A tryptophan lies on a helical face of this target, a PASTA domain-containing protein from Streptomyces, with a histidine and another tryptophan about a turn further along. The binder designed against that face was a 126-residue nanobody. Every structure here was computed, and each effect on binding was judged from a predicted interface rather than measured.

Target sequence: MSDAEKNEPLPRMSKDKAESWAAHWAGSMARTAEAKLVAGDEKATFTDCLGKGGESADDGRFTLRYSVKAVLPKDRQADGIRAIKDELQKQGFEIQGYRSDPAVKPVNLVDARHPKDRQAVTAEDLDDTSILLVVRTPCLLPPDAEQQEF

Starting nanobody: EVQLQASGGGLVQAGGSLRLSCAASGRTFDINTMAWFRQAPGKEREFVTAIDWDGDSTSYTDSVKGRFTISRDNAKNTVYLEMNSLKPEDTAVYYCATVFEFPFDAERLPSRKYYWGQGTQVTVSS

Predicted structure:
């Protein structure tokens, strides 16, 4: 986080709502790619929001990393991940990385971040039958937390 | 590209009701904040109401609170505006619009940069 970002008011959201939002976003990416989410594969990891030097505040702020597998045959993976890239651009995301290159693994990858809301998403090949969708929230405070300064 | 089509406008007597709808086509659309704006002749476009991606949070401009209700049906990619107790001052072209907004922030919604649909005319006679 930049110094200005560390001390501005953080957006507030419960962990449950953050997970629901991330699941909704993963579903939207899957539909865009014409991929089917694998039920029961969802993984949610909550971690502290760290400053650039690894500092943590003691106020309960967190980021969520949410991941889920989606079924998409190998011959459709390039088109599916390109469709996700195109939709992310339309929604105002900056594409941080994009690849469709058989010489590199994963062959197909998009990594994007929204510049104002600081959400990040990734979609990439996982194996010959599936892709991995990842949603990362910006730094959030629980609704009742008192925000501390770094 | 996403296309937004507002419909349901018309001429109505003061005190009457209308229901506007706005359908998205060409793209998946259920991930965005949806909003209604309106523009009366000779005036700037003004914010009316918005609804969060899951329908959990809404915001209304003061002049419509208690009279207008926003809702959404994500299975149909459609947002609705129920307008009751209409007044001549509500006469305007009504536009639906979308923006990515996370998290939902009622103070920032009126000033966000939206993607706009086609408008529908609402005329309220006295």
């Amino acid at each position: 986080m930049s110094d200005a970002e560390k001390n501005e008011p953080l957006p507030r959201m419960s962990k449950d709502k953050a997970e629901s939002w991330a699941a909704h976003w993963a579903g939207s990416m899957a539909r865009t790619a014409e991929a089917k989410l694998v039920a029961g594969d969802e993984k949610a990891t909550f971690t502290d929001c760290l400053g650039k030097g690894g500092e943590s505040a003691d106020d309960g702020r967190f980021t969520l990393r949410y991941s889920v597998k989606a079924v998409l045959p190998k011959d459709r993976q390039a088109d599916g991940i390109r469709a996700i890239k195109d939709e992310l651009q339309k929604q105002g995301f900056e594409i941080q990385g994009y690849r469709s290159d058989p010489a590199v693994k994963p062959v197909n990858l998009v990594d994007a971040r929204h510049p104002k809301d600081r959400q990040a998403v990734t979609a990439e090949d996982l194996d010959d039958t599936s892709i991995l969708l990842v949603v990362r929230t910006p730094c959030l405070l629980p609704p009742d937390a008192e925000q501390q300064e770094f | 590209e996403v296309q937004l089509q507002a419909s349901g406008g018309g001429l109505v007597q003061a005190g009457g009701s209308l229901r506007l709808s706005c359908a998205a086509s060409g793209r998946t659309f259920d991930i965005n904040t949806m909003a209604w704006f309106r523009q009366a002749p000779g005036k700037e476009r003004e914010f009316v109401t918005a609804i969060d991606w899951d329908g959990d949070s809404t915001s209304y401009t003061d002049s419509v609170k208690g009279r207008f209700t926003i809702s959404r049906d994500n299975a149909k990619n459609t947002v609705y505006l129920e307008m009751n107790s209409l007044k001549p001052e509500d006469t305007a072209v009504y536009y639906c619009a979308t923006v990515f907004e996370f998290p939902f922030d009622a103070e920032r919604l009126p000033s966000r940069k939206y993607y706009w649909g086609q408008g529908t005319q609402v005329t309220v006679s006295s």

Numbering runs sequentially along each chain, not by an antibody scheme. Every swap was made in the nanobody, on the working design, meaning the best one so far. At the start, CDR1 lay against the target's His24 and Trp25, CDR2 faced its Lys17, and CDR3 reached across its Trp21 toward the neighbouring loops.

The first round tried Asp52→Leu/Glu101→Asp, and the modelled interaction got weaker. Asp52 in CDR2 had formed a salt bridge with the target's Lys17, which leucine cannot do. Position 101 in CDR3 stayed negative, having already sat near the target's negative Asp117. The variant could not be placed reliably, and neither swap could be blamed alone.

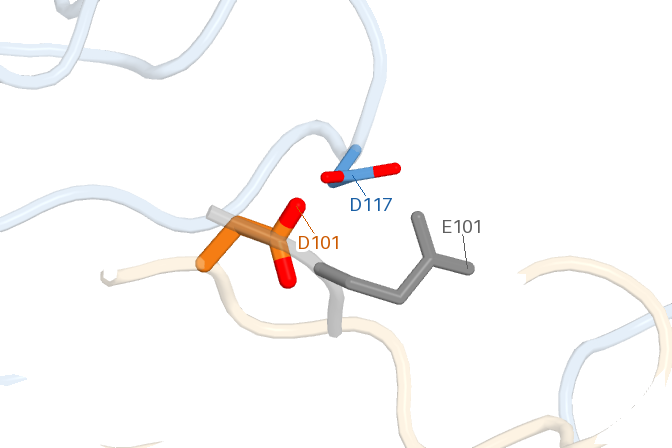
Glu101→Asp near the target's Asp117, with the old side chain gray, the new one orange and target residues blue. Throughout, dashed lines are the polar contacts of just the one model drawn; the text follows the consensus of the predictions, so the two can differ.

Pro103→Ser also weakened the modelled interaction. This CDR3 proline had rested against the target's Pro11. Serine is more polar and frees the backbone, so it may have cost both packing and loop rigidity, though no dependable structure confirmed this.

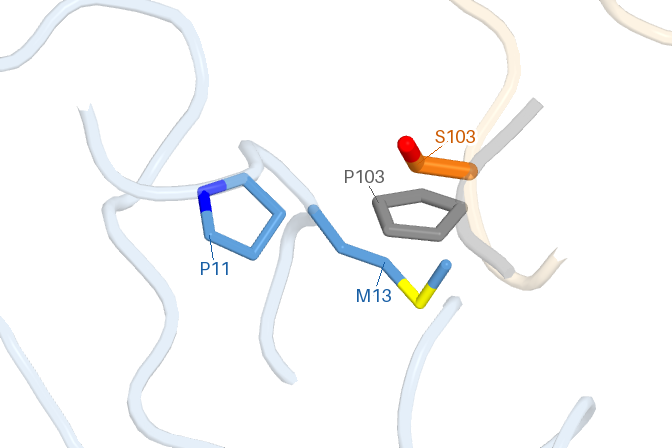
Pro103→Ser beside the target's Pro11 and Met13.

With Phe102→Glu, the modelled interaction became far weaker. The CDR3 ring had nestled among the target's Met13, Trp21, Thr137, Pro138 and Leu140. The variant's position was uncertain, but burying a charge in such a nonpolar pocket would be expected to be costly.

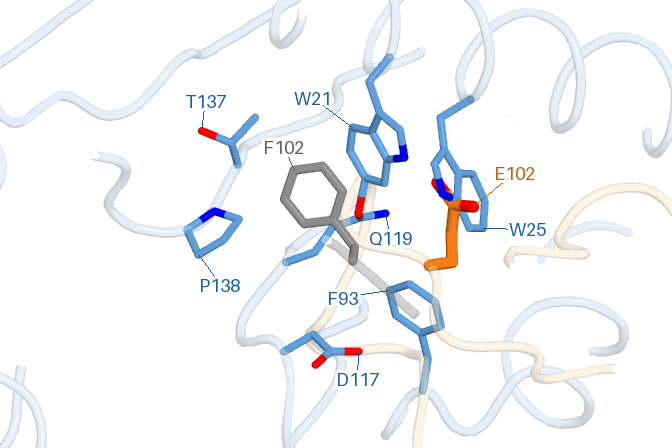
Phe102→Glu, laid onto the earlier design's pose, with target residues including Trp21, Thr137 and Pro138.

Asp30→Ser/Asp54→Gly/Ser57→Thr gave a weaker modelled interaction. Asp30 in CDR1 had paired with the target's Arg31 and lain against its His24. In CDR2, Asp54 had paired with the target's Lys17, which Ser57 only grazed. Losing these charges was a plausible cause, although no clear binding arrangement emerged.

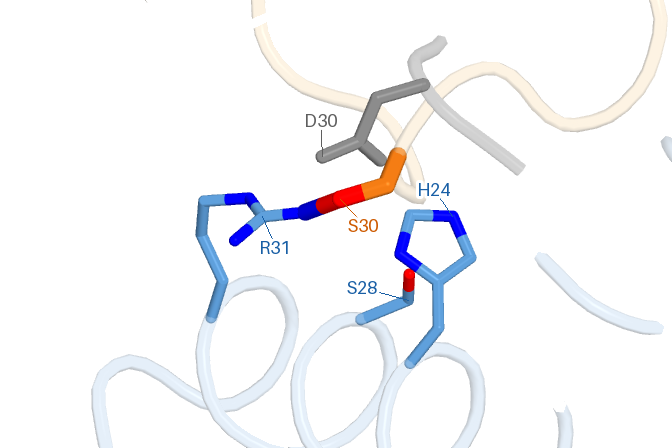
Asp30→Ser near the target's His24, Ser28 and Arg31.

After Ile31→Leu/Phe102→Leu, the modelled interaction was again weaker. Ile31 in CDR1 had packed against the target's His24 and Trp25, and Phe102 had occupied the nonpolar pocket. Both positions stayed hydrophobic, hinting that shape mattered too, but the complex was too uncertain to inspect.

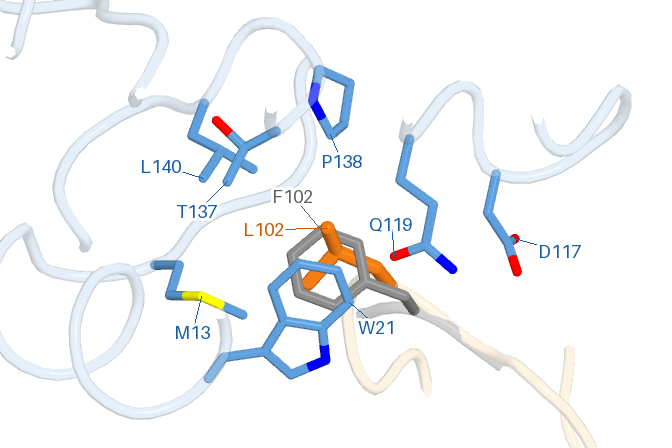
Phe102→Leu among target residues including Met13, Trp21 and Leu140.

Arg27→Ile/Thr28→Ser/Thr33→Val, all in CDR1, made the modelled interaction stronger. Where Arg27 had found no lasting partner, isoleucine packed against the target's Gln91. Thr28 had only brushed the surface, whereas the binder's new Ser28 hydrogen-bonded to the target's Glu87 and, through its backbone, to both Glu87 and Gln91. Position 33 made no consistent contact either way.

The binder's Gly26 also gained a backbone hydrogen bond to the target's Lys90, while Asp52 lost its salt bridge. The loop seemed to have settled against this helix, though no single swap could take the credit. This became the working design.

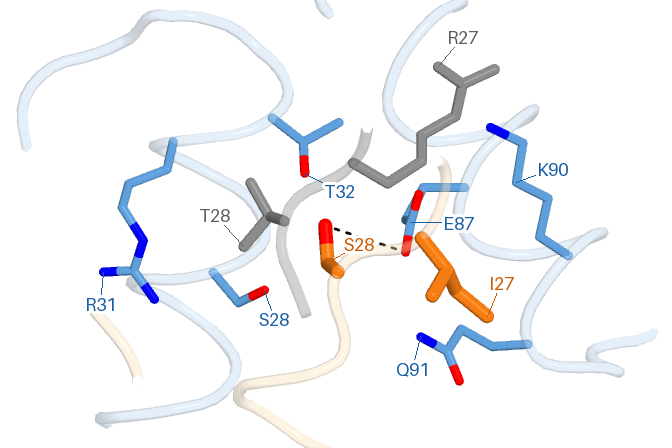
Thr28→Ser and Arg27→Ile beside target residues including Glu87, Lys90 and Gln91.

The round with Ile27→Arg/Ser28→Thr/Phe100→His produced a weaker modelled interaction. Arg27 lay against the target's Thr32 instead of Gln91, Thr28 lacked the serine's hydrogen bonds, and Gly26 let go of the target's Lys90. In CDR3, His100 kept most of the phenylalanine's packing, including on the target's Trp21, Trp25 and Phe93, and added hydrogen bonds to its Asp117 and Gln119. The lost CDR1 contacts may have outweighed these.

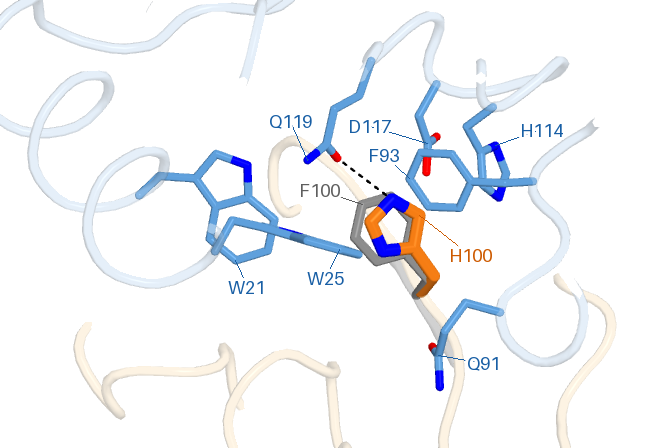
Phe100→His among target residues including Trp21, Trp25, Asp117 and Gln119.

Ile27→Ala/Asp56→Glu/Arg112→Thr weakened the modelled interaction as well. Glu56 preserved the CDR2 salt bridge to the target's Lys17. Alanine, however, no longer reached the target's Gln91, and Thr112 in CDR3 could not replace arginine's salt bridge to its Asp117. Either loss might have contributed.

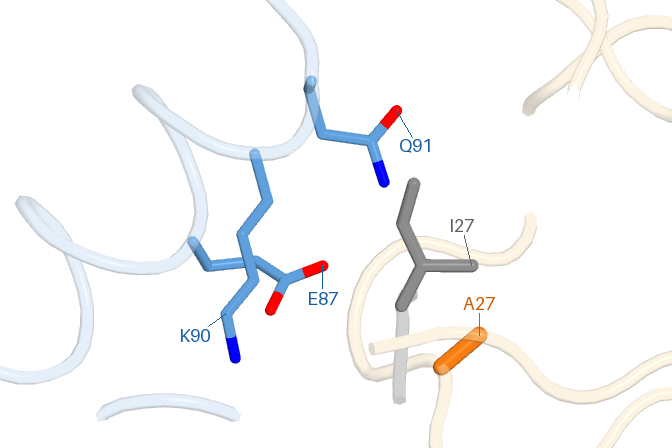
Ile27→Ala near the target's Glu87, Lys90 and Gln91.

For Gly26→Ser/Phe102→Ile, the modelled interaction came out weaker. Ser26 lost the backbone bond to the target's Lys90, and neighbouring CDR1 contacts loosened. Ile102 still touched the target's Met13 and Trp21 but no longer its Thr137, Pro138 or Leu140, suggesting that it filled only part of the pocket.

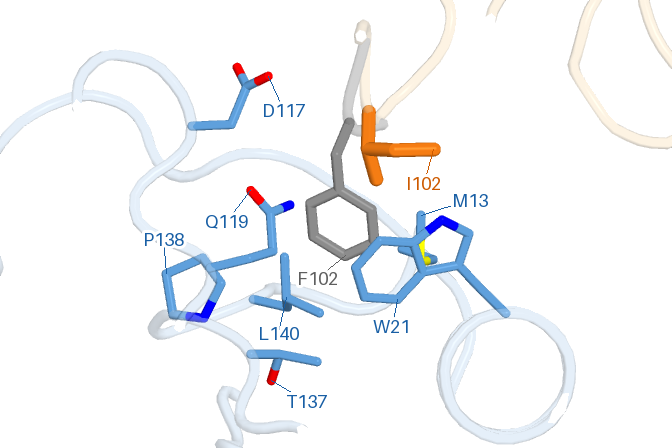
Phe102→Ile with target residues including Met13, Trp21, Pro138 and Leu140.

Ile31→Leu/Phe100→Thr/Tyr115→Glu left the modelled interaction much weaker. Ile31 had been packing on the target's Trp25 and Gln91, Phe100 on its aromatic patch, and Tyr115 in CDR3 had hydrogen-bonded to the backbone of its Lys90. Glutamate cannot ordinarily donate such a bond, but with no trustworthy placement, the cause stayed open.

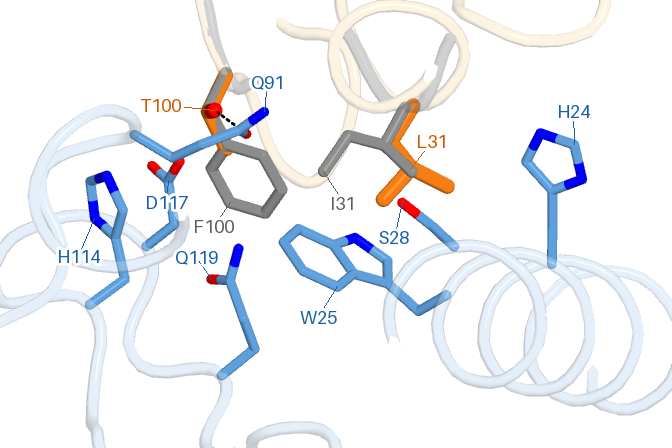
Phe100→Thr and Ile31→Leu near target residues including Trp25, Gln91 and His114.

The modelled interaction weakened with Gly26→Pro/Asp30→Asn/Asn32→Asp. Pro26 lost the bond to the target's Lys90, Asn30 hydrogen-bonded to its His24 but gave up the salt bridge to its Arg31, and Asp32 lacked asparagine's bond to its Gln91. The binder's Ser28 also lost its bonds to the target's Glu87. CDR1 appeared to have shifted, and its new contacts did not compensate.

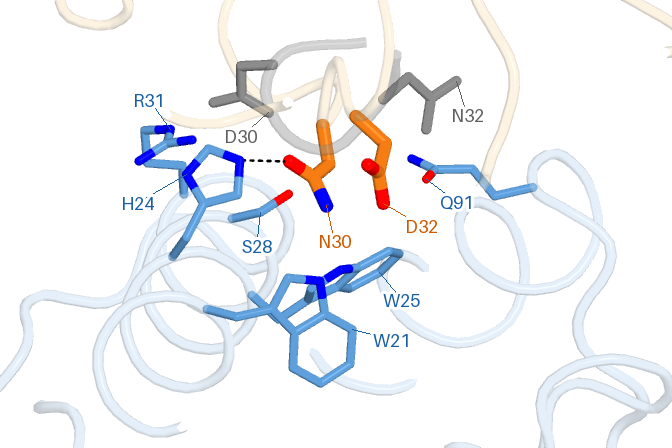
Asp30→Asn and Asn32→Asp with target residues including His24, Arg31 and Gln91.

Asp54→Tyr/Phe100→Leu made the modelled interaction far weaker. Tyrosine removed a charge facing the target's Lys17, and leucine replaced the ring that had lain among its aromatic residues. No convincing complex emerged to separate these effects.

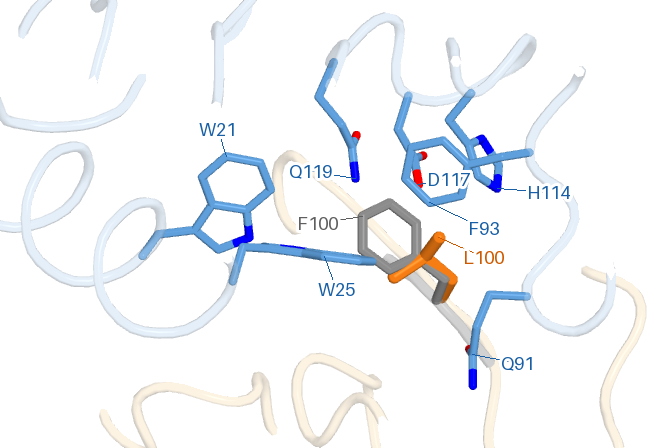
Phe100→Leu among target residues including Trp21, Trp25 and Phe93.

On its own, Asn32→Ser gave a weaker modelled interaction. The shorter side chain lost the hydrogen bond to the target's Gln91, and the binder's Gly26, Ile27 and Ser28 each lost contact with that same helix to some degree. Asn32 therefore seemed to help hold CDR1 in place. Asp52 regained its salt bridge, which was not enough.

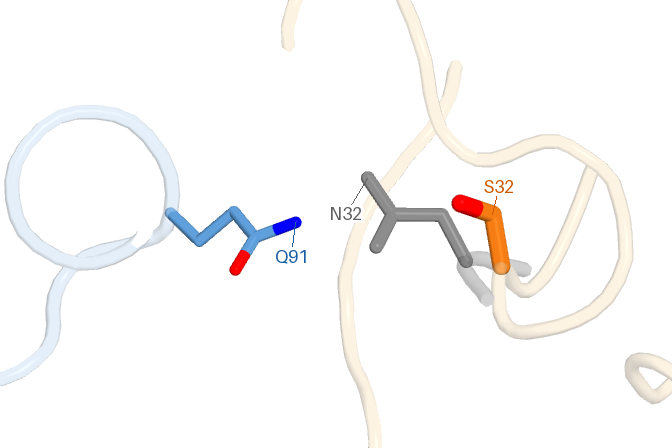
Asn32→Ser beside the target's Gln91.

Glu101→Gln made the modelled interaction far stronger. Glutamate had held a negative charge close to the target's Asp117, while the similarly sized, neutral glutamine only skimmed it. The binder's Ile31 also gained packing on the target's Trp21. Relief of repulsion was the likeliest explanation, and aspartate in the first round would have offered none. The swap joined the working design.

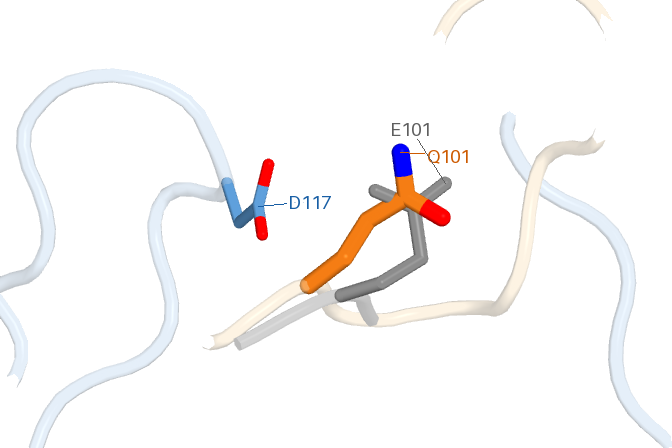
Glu101→Gln near the target's Asp117.

With Asp30→Glu/Asp56→Leu, the modelled interaction got weaker. Glu30 retained aspartate's contacts with the target's His24, Ser28 and Arg31, but Leu56 lost the salt bridge to its Lys17. That missing charge was the more visible suspect, though the binder's Ile31 also left the target's Trp21.

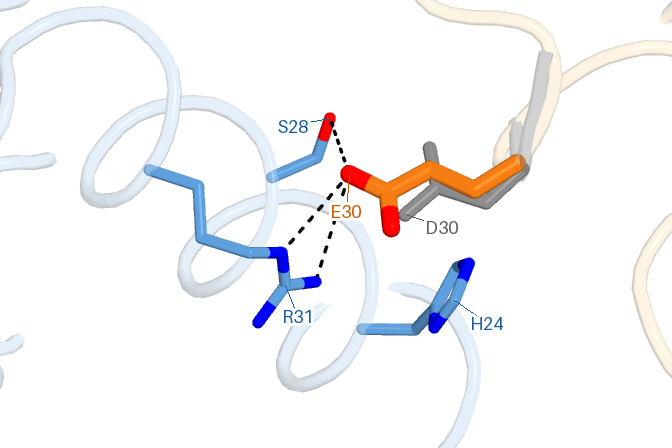
Asp30→Glu beside the target's His24, Ser28 and Arg31.

Phe100→Gln/Tyr115→His strengthened the modelled interaction. Gln100 kept packing on the target's Trp25, Gln91 and His114 but left its Trp21, Phe93 and Gln119. His115 preserved tyrosine's hydrogen bond to the backbone of the target's Lys90, and the binder's Ile27 now packed against that lysine. The contacts did not readily explain the gain, and neither swap was tested alone. Both were carried forward.

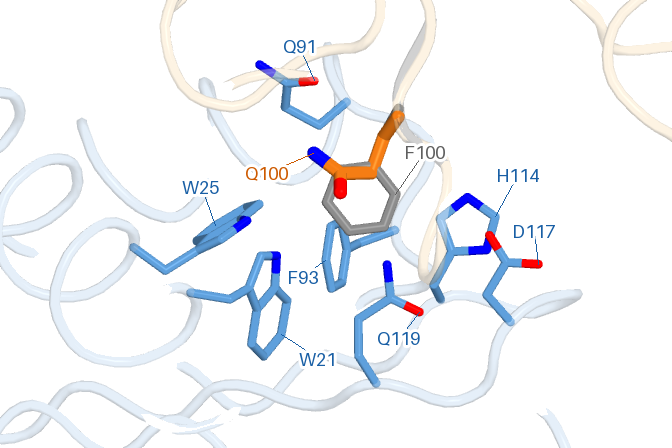
Phe100→Gln with target residues including Trp25, Gln91 and His114.

Under Gly26→Arg/Arg112→Asn, the modelled interaction became far weaker. Asn112 made only a hydrogen bond to the target's Asp117, where arginine had made a salt bridge. Arg26 found no stable partner, and CDR1 rearranged, with Ile27 leaving the target's Lys90 and Gln91 as the binder's Phe29 moved into contact. Either change could have been responsible.

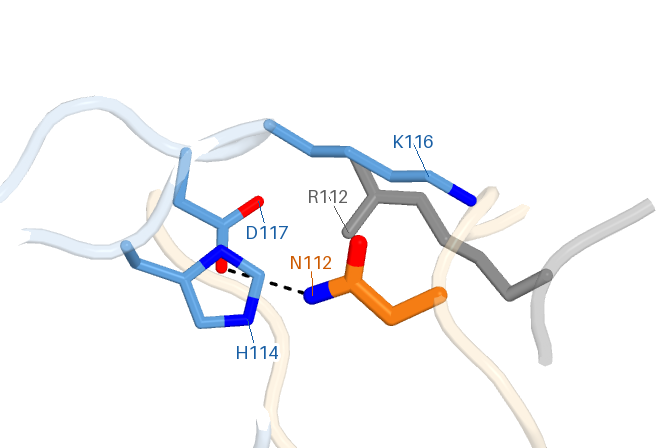
Arg112→Asn near the target's His114, Lys116 and Asp117.

The best design overall carried Arg27→Ile/Thr28→Ser/Thr33→Val/Phe100→Gln/Glu101→Gln/Tyr115→His. Its interface was predicted with confidence, and its modelled interaction was far stronger than at the start.

Final nanobody: EVQLQASGGGLVQAGGSLRLSCAASGISFDINVMAWFRQAPGKEREFVTAIDWDGDSTSYTDSVKGRFTISRDNAKNTVYLEMNSLKPEDTAVYYCATVQQFPFDAERLPSRKYHWGQGTQVTVSS

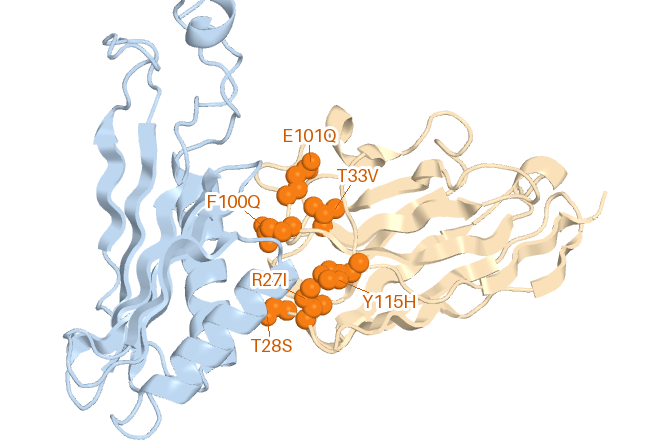
The whole final complex, with the target pale blue, the binder pale orange and side chains that differ from the start as orange spheres.

The predictions favored an aromatic ring at binder position 102, filling the pocket between the target's Met13, Trp21 and Leu140, with Pro103 beside it. Near the target's Asp117, they favored a neutral residue at 101 and arginine at 112. Acidic binder residues suited the target's positive charges, at 54 and 56 for Lys17 and at 30 for Arg31, although the salt bridge from Asp52 appeared dispensable.

Along the target's Glu87, Lys90 and Gln91, the favored CDR1 combined glycine at 26, isoleucine at 27 and 31, serine at 28 and asparagine at 32. Position 100 did not need a ring, at least when glutamine there came with a histidine at 115 that kept the backbone hydrogen bond.

The clearest things to avoid, by these predictions, were an acid at 101 or 102, serine at 32 or 103, and, on the evidence of combined swaps only, a side chain at 26 or a smaller aliphatic residue at 102.